# Nanobody variants against a UPF0033 domain-containing protein

Target, a UPF0033 domain-containing protein from Actinomycetes: MSPPIGPVEDSDDPAPDLDARGLKCPLPVIRLARLARDLPAGTTLHVLADDPAAESDIPAWTRMRGHTVTLERRGGHTAYAVVLG

Starting nanobody (VHH), numbered sequentially: QVQLVESGGGLVQPGGSLRLSCAASGRGVDKYDMWWVRQPPGKGLEWVSGILDDGSFTVYADSVEGRFTIIRDNDKKMVYLQMTSLKTEDTAVYYCAKDNEDSKSMEFLVYSEGQGTQVTVSS

This is the structural model for those sequences.
């Protein structure tokens, strides 16, 4: 399975661990940080967000905390897979 | 039920420091993520910094990162904003606000009516 390149038109994302669509900077990253704080390393969290600033905020947070992230743009939001470190 | 009172503002020179305080009263103040927001002259509100209810994570607007530090003391029901290396662009009325973590509202501000604390950075 190849990851999509660039925005991916319409996909029915599975139920995310955090649905931050409709939230503006910095709410997506702060809510993600709250969710992640008690979870073990190796956990993958699926996050949806539609504020363009989250594409900067979430990766910056993952670098600060020793996590990793991949993102895939959809037709109206971005989907993030965050692997806790 | 939560009431917030800001203090600690003043007139400082560029490069100076100030520490703003937010005294919270009422039940459950420790159950809220807390924010500092500001309103520069002639402009709308902009967020400055936020802190989780237990203090385990903080965020800062790009314009203040590295210069401002948000701190909370839940035993004393206080939130602070330690400001250093102040610039004229930091001139604003500063408000603290609680956040309802279940809300999708972009208007997450809950603050004292018309209060806040004035910070003026000028030569």
């Amino acid at each position: 399975m190849s990851p999509p390149i660039g925005p991916v038109e319409d996909s029915d994302d599975p139920a995310p661990d955090l649905d931050a669509r409709g939230l503006k900077c910095p709410l997506p990253v702060i809510r993600l940080a709250r969710l992640a704080r008690d979870l073990p390393a190796g956990t993958t969290l699926h996050v949806l967000a539609d504020d363009p600033a989250a594409e900067s905020d979430i990766p910056a947070w993952t670098r600060m905390r020793g996590h990793t992230v991949t993102l895939e743009r959809r037709g109206g939001h971005t989907a993030y897979a965050v692997v806790l470190g | 039920q939560v009431q917030l009172v800001e203090s600690g503002g003043g007139l400082v020179q560029p490069g100076g420091s100030l520490r703003l305080s937010c005294a919270a009263s009422g039940r459950g103040v420790d159950k809220y993520d807390m924010w500092w927001v500001r309103q520069p002259p002639g402009k709308g509100l902009e967020w400055v910094s936020g802190i989780l209810d237990d203090g385990s994570f903080t965020v800062y607007a790009d314009s203040v990162e590295g210069r401002f530090t948000i701190i909370r003391d839940n035993d004393k029901k206080m939130v602070y904003l330690q400001m250093t290396s102040l610039k004229t662009e930091d001139t604003a009325v500063y408000y603290c606000a609680k956040d309802n973590e279940d809300s999708k509202s972009m208007e997450f501000l809950v603050y004292s009516e018309g209060q806040g604390t004035q910070v003026t950075v000028s030569s």

All structures and outcomes here come from computational predictions of the interface, not from measurement.

## Around target R34 and I30

Per the model, binder mutation E101->P probably leaves recognition of the target intact. E101 lies against target R34 and forms a salt bridge with it, whereas proline only grazes target R31. The ion pair appears dispensable, and the starting design remains the reference.

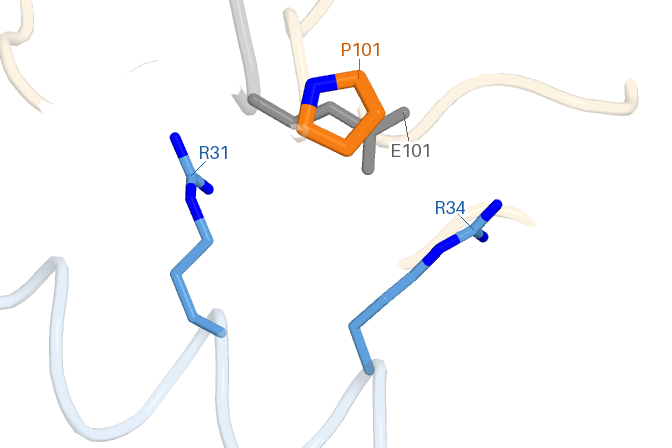
E101->P near target R31 and R34, with the old side chain gray, the new one orange and target residues blue. Each close-up shows one of several predicted models, with close polar atoms joined by dashes; the description keeps to bonds found in a majority of the models.

Given D33->T, the model expects improved binding. The binder gives up a salt bridge to target R34 and gains packing against target I30. Threonine's methyl group may suit this nonpolar neighbor better than a carboxylate does. This design becomes the reference.

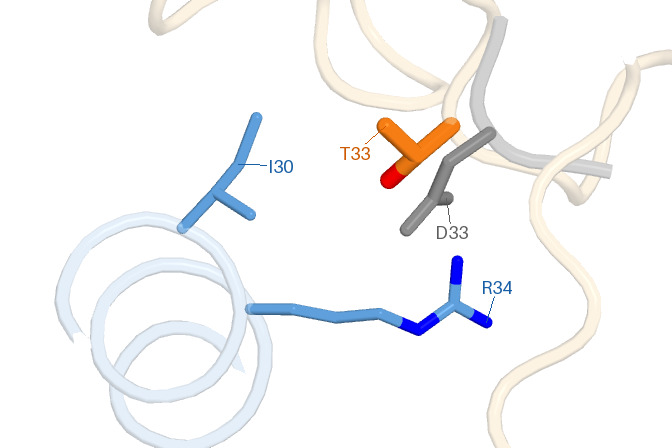
D33->T beside target I30 and R34.

The L52->P+F57->Y variant's predicted grip is far looser than the reference's. Binder L52 normally contacts target I30, A33 and R34, while F57 covers target V29, I30, A33, W61 and M64, all in helices. The variant cannot be placed reliably. Proline may distort the binder's backbone, but this design does not separate the two mutations.

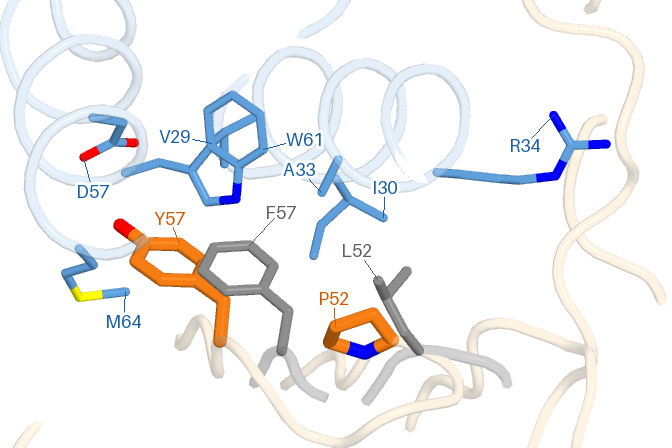
L52->P+F57->Y among target V29, I30, A33, R34, W61 and M64.

## Target L27 and the patch around W61

The binder carrying S103->L outperforms the reference in modelled binding. Serine only brushes target L23 and R31, whereas leucine rests against target L27, plausibly burying more nonpolar surface. Nearby, binder K104 gains a backbone-to-backbone hydrogen bond with target K24, and binder S105 settles against the same residue. L103 joins T33 in the reference.

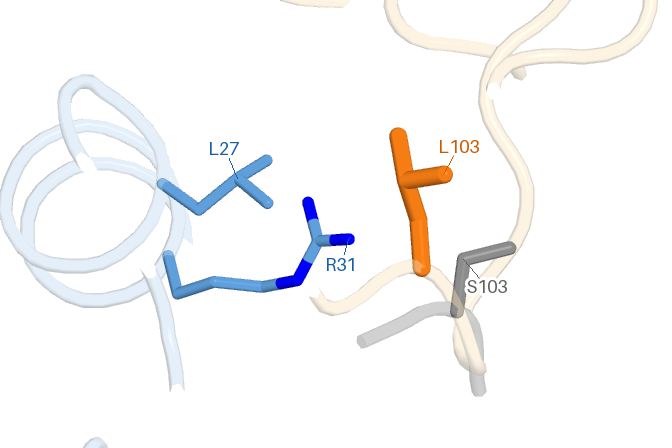
S103->L with target L27 and R31.

F57->M is predicted to be a strongly affinity-reducing change. Methionine keeps contact with target V29, A33 and W61 but loses I30 and M64. Although binder V59 picks up target I30, binder N100 loses its backbone hydrogen bond to target R31, and binder K104 leaves target L23. A flexible chain probably covers this broad patch less well than a ring.

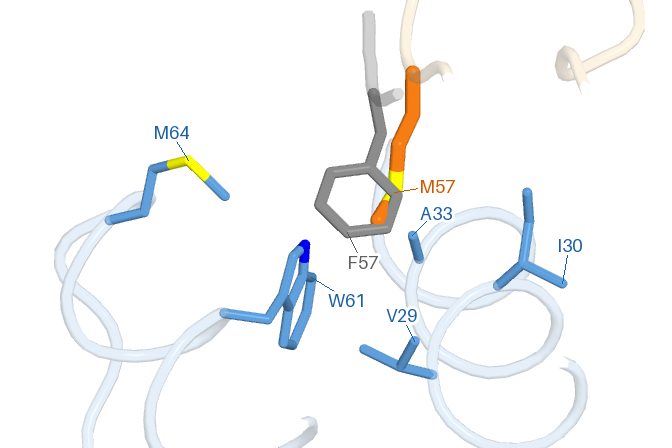
F57->M against target V29, I30, A33, W61 and M64.

## The target's arginines and the surface at P26

Per the model, D54->Q probably impairs recognition severely. Binder D54 lies against target R37 and forms a salt bridge with it, and with glutamine no dependable binding mode emerges. The side chain becomes both neutral and longer, and either change could disturb the pairing.

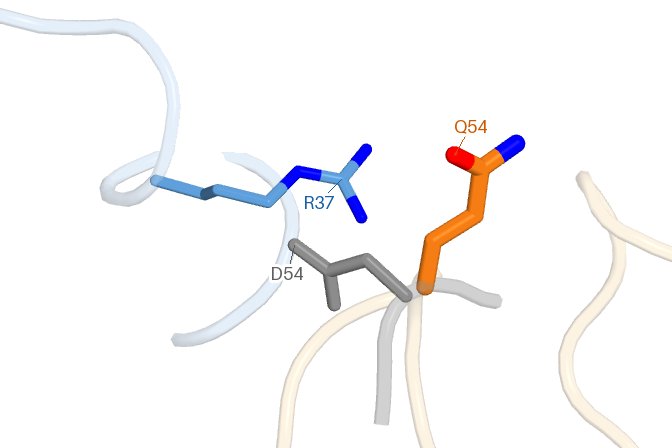
D54->Q near target R37, with the variant overlaid on the reference pose.

Given D53->Y+D99->Y, the model expects greatly diminished binding. In the reference, binder D53 pairs with target R37 and binder D99 with target R31. The variant's position on the target is uncertain. Bulky neutral rings are likely poor substitutes for these charges, though the share of each mutation is unknown.

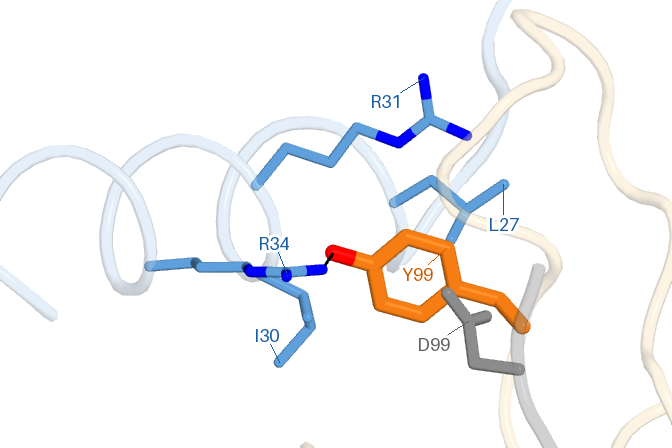
D99->Y, from the double mutant, with target L27, I30, R31 and R34.

The W35->N variant's computed hold on the target is much looser than before. Binder W35 spans target P26, L27 and I30, where a loop meets a helix. Small, polar asparagine probably cannot cover this nonpolar surface, and no convincing complex is obtained.

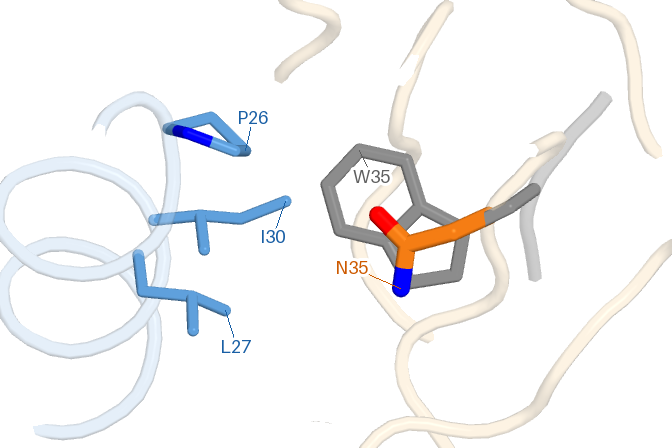
W35->N facing target P26, L27 and I30.

With D54->E, the binder falls far short of the reference in predicted binding. Glutamate keeps the charge that pairs with target R37, yet the variant has no well-defined placement. Together with the glutamine result, this suggests that aspartate's shorter reach matters and that charge alone is insufficient.

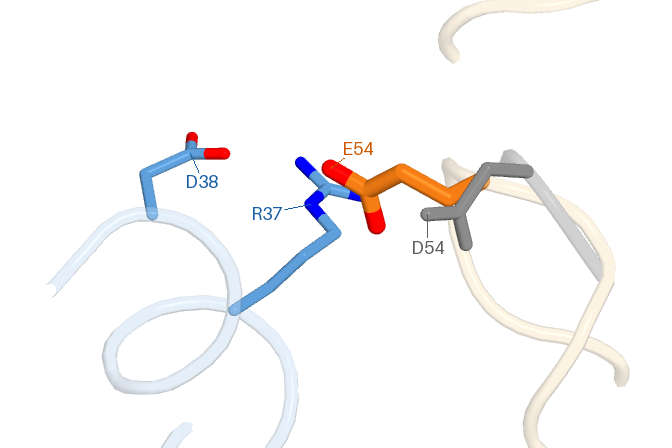
D54->E near target R37 and D38, superimposed on the reference pose.

## The target's helices, from V29 to R65

F57->V is modelled as a change that sharply reduces affinity. It removes the ring lying across target V29, I30, A33, W61 and M64, and the resulting complex is too uncertain to assign contacts. Valine is hydrophobic but presumably too short to span the patch.

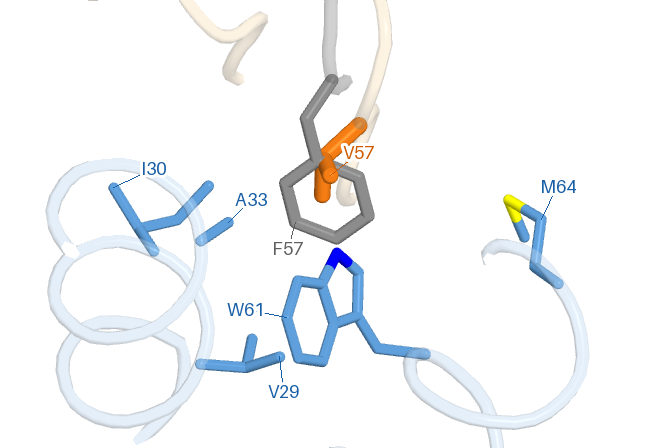
F57->V with target V29, I30, A33, W61 and M64.

Per the model, F57->Y+E101->P probably enhances recognition of the target. Tyrosine keeps all of phenylalanine's partners and adds target R65, while proline exchanges the salt bridge to target R34 for a glancing contact with R31. Since E101->P was neutral in the starting design, tyrosine is the likelier contributor, although it is not tested alone. Its tolerance here also points to L52->P as the problem in the earlier pair. Y57 and P101 both enter the reference.

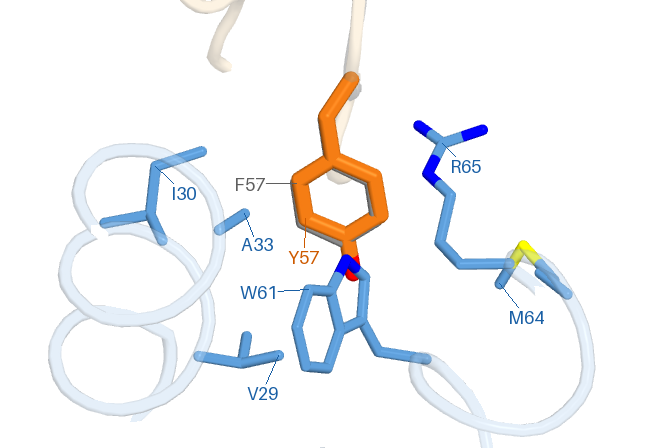
F57->Y, from the double mutant, with target V29, I30, A33, W61, M64 and R65.

Given D54->L, the model expects diminished binding. Leucine still lies against target R37 but cannot form the salt bridge, and binder W35 loses contact with target L27. Packing alone seems not to replace the ion pair. The contacts do not explain why the penalty is milder than for glutamine or glutamate, which were tested in a different reference.

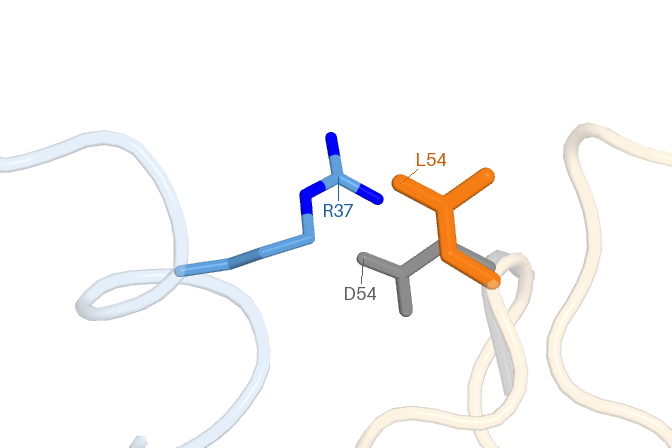
D54->L beside target R37.

The T33->R variant's grip is predicted to be far looser. Binder T33 makes only light contact with target I30 in this reference, and the arginine variant finds no reliable orientation. A long cation may crowd the site and repel target R31 and R34, consistent with a preference for a small, neutral residue.

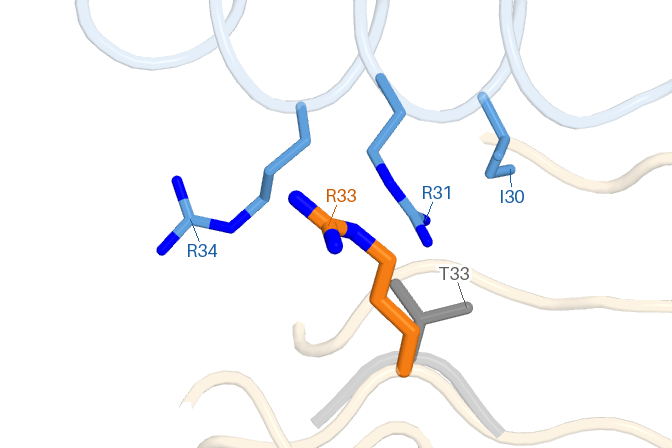
T33->R near target I30, R31 and R34, overlaid on the reference pose.

The binder carrying D99->A greatly underperforms the reference in computed binding. Alanine removes the salt bridge to target R31, and the model no longer settles on a complex. Because no bulk is added, the missing carboxylate is the likely cause.

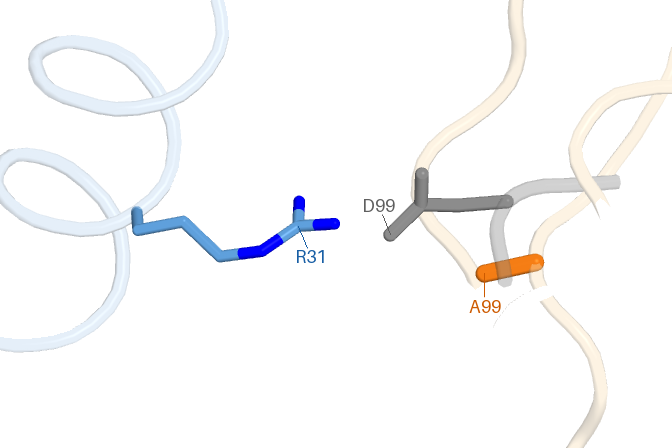
D99->A beside target R31, superimposed on the reference pose.

Y57->V is expected to be a strongly affinity-reducing change. Of the broad target patch under tyrosine, valine reaches only A33, and binder L52 also loses target I30. This agrees with the earlier valine design and supports a need for a large aromatic side chain.

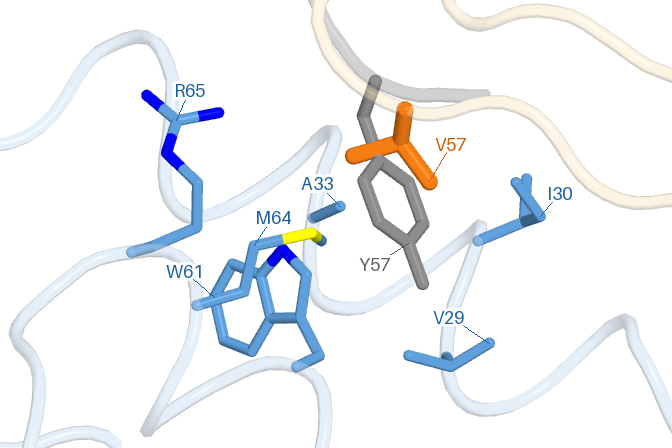
Y57->V with target V29, I30, A33, W61, M64 and R65.

## The target's K24–P26 loop and the arginines R31 and R65

Per the model, W35->N probably impairs recognition severely in the current reference too. Asparagine makes no persistent contact where tryptophan covered target P26, L27 and I30. Binder T33 gains packing against target I30, but binder Y57 and S105 lose target V29 and K24, respectively. The tryptophan may therefore help seat the wider interface.

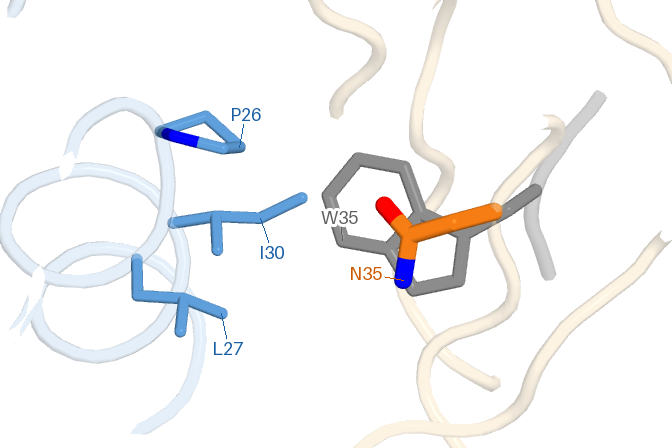
W35->N with target P26, L27 and I30.

Given S56->R+D99->K, the model expects much weaker binding and offers no trustworthy arrangement. In the reference, binder S56 has a backbone hydrogen bond to target R65, and binder D99 pairs with target R31. Both mutations put positive charge near an arginine. The alanine result suggests that losing D99 could suffice, leaving the effect of S56->R unresolved.

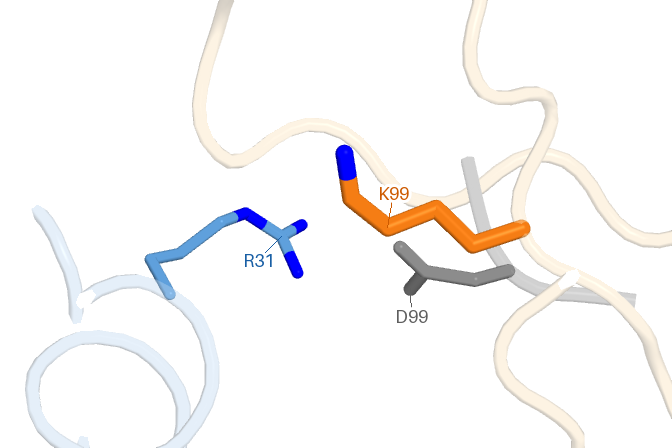
D99->K, from the double mutant, near target R31 and overlaid on the reference pose.

The M106->Y variant's modelled grip is much looser than the reference's. Methionine fits against target P26 and L27, whereas tyrosine only skims target C25 and L27. Binder L103 loses target L27, and target K24 loses both its backbone hydrogen bond with binder K104 and its contact with binder S105. The rigid ring probably displaces this stretch of the binder's loop.

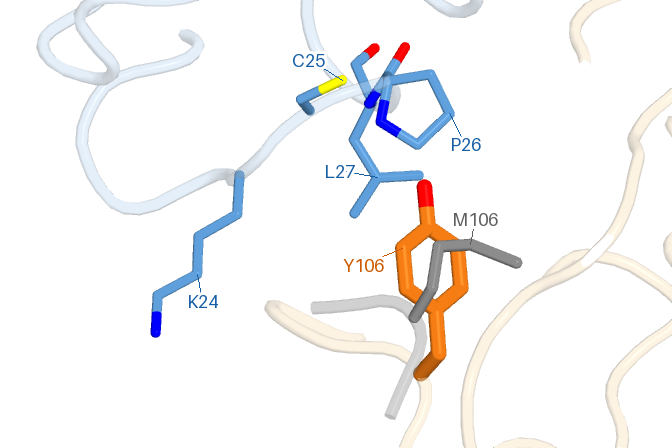
M106->Y with target K24, C25, P26 and L27.

## The whole interface

The best design carries D33->T+F57->Y+E101->P+S103->L. Its predicted binding is far better than that of the starting design, and its interface is modelled with moderate confidence.

Its sequence is: QVQLVESGGGLVQPGGSLRLSCAASGRGVDKYTMWWVRQPPGKGLEWVSGILDDGSYTVYADSVEGRFTIIRDNDKKMVYLQMTSLKTEDTAVYYCAKDNPDLKSMEFLVYSEGQGTQVTVSS

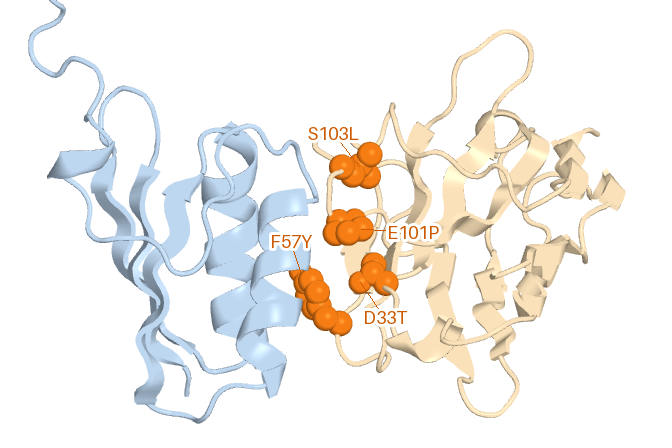
The whole complex, with the target pale blue, the binder pale orange and side chains that differ from the start as orange spheres.

The predictions favor a binder that covers the target's nonpolar surface and meets its arginines with well-placed acids. Binder position 57 needs an aromatic ring across target V29, I30, A33, W61 and M64, with tyrosine also reaching R65. Binder W35 covers target P26, L27 and I30, supported by L52, L103 and a flexible M106 on the binder side. Aspartates at binder positions 54 and 99 pair with target R37 and R31, respectively. Binder D53 adds salt bridges to target R34 and R37, though it is not tested alone. Not every acid is needed, since binder position 33 does better with small, neutral threonine and position 101 tolerates proline.

On the binder, the predictions disfavor replacing the rings at 35 or 57 with smaller, nonaromatic side chains, lengthening or neutralizing D54, and removing the charge of D99. They also argue against arginine at 33, tyrosine at 106 and, probably, proline at 52.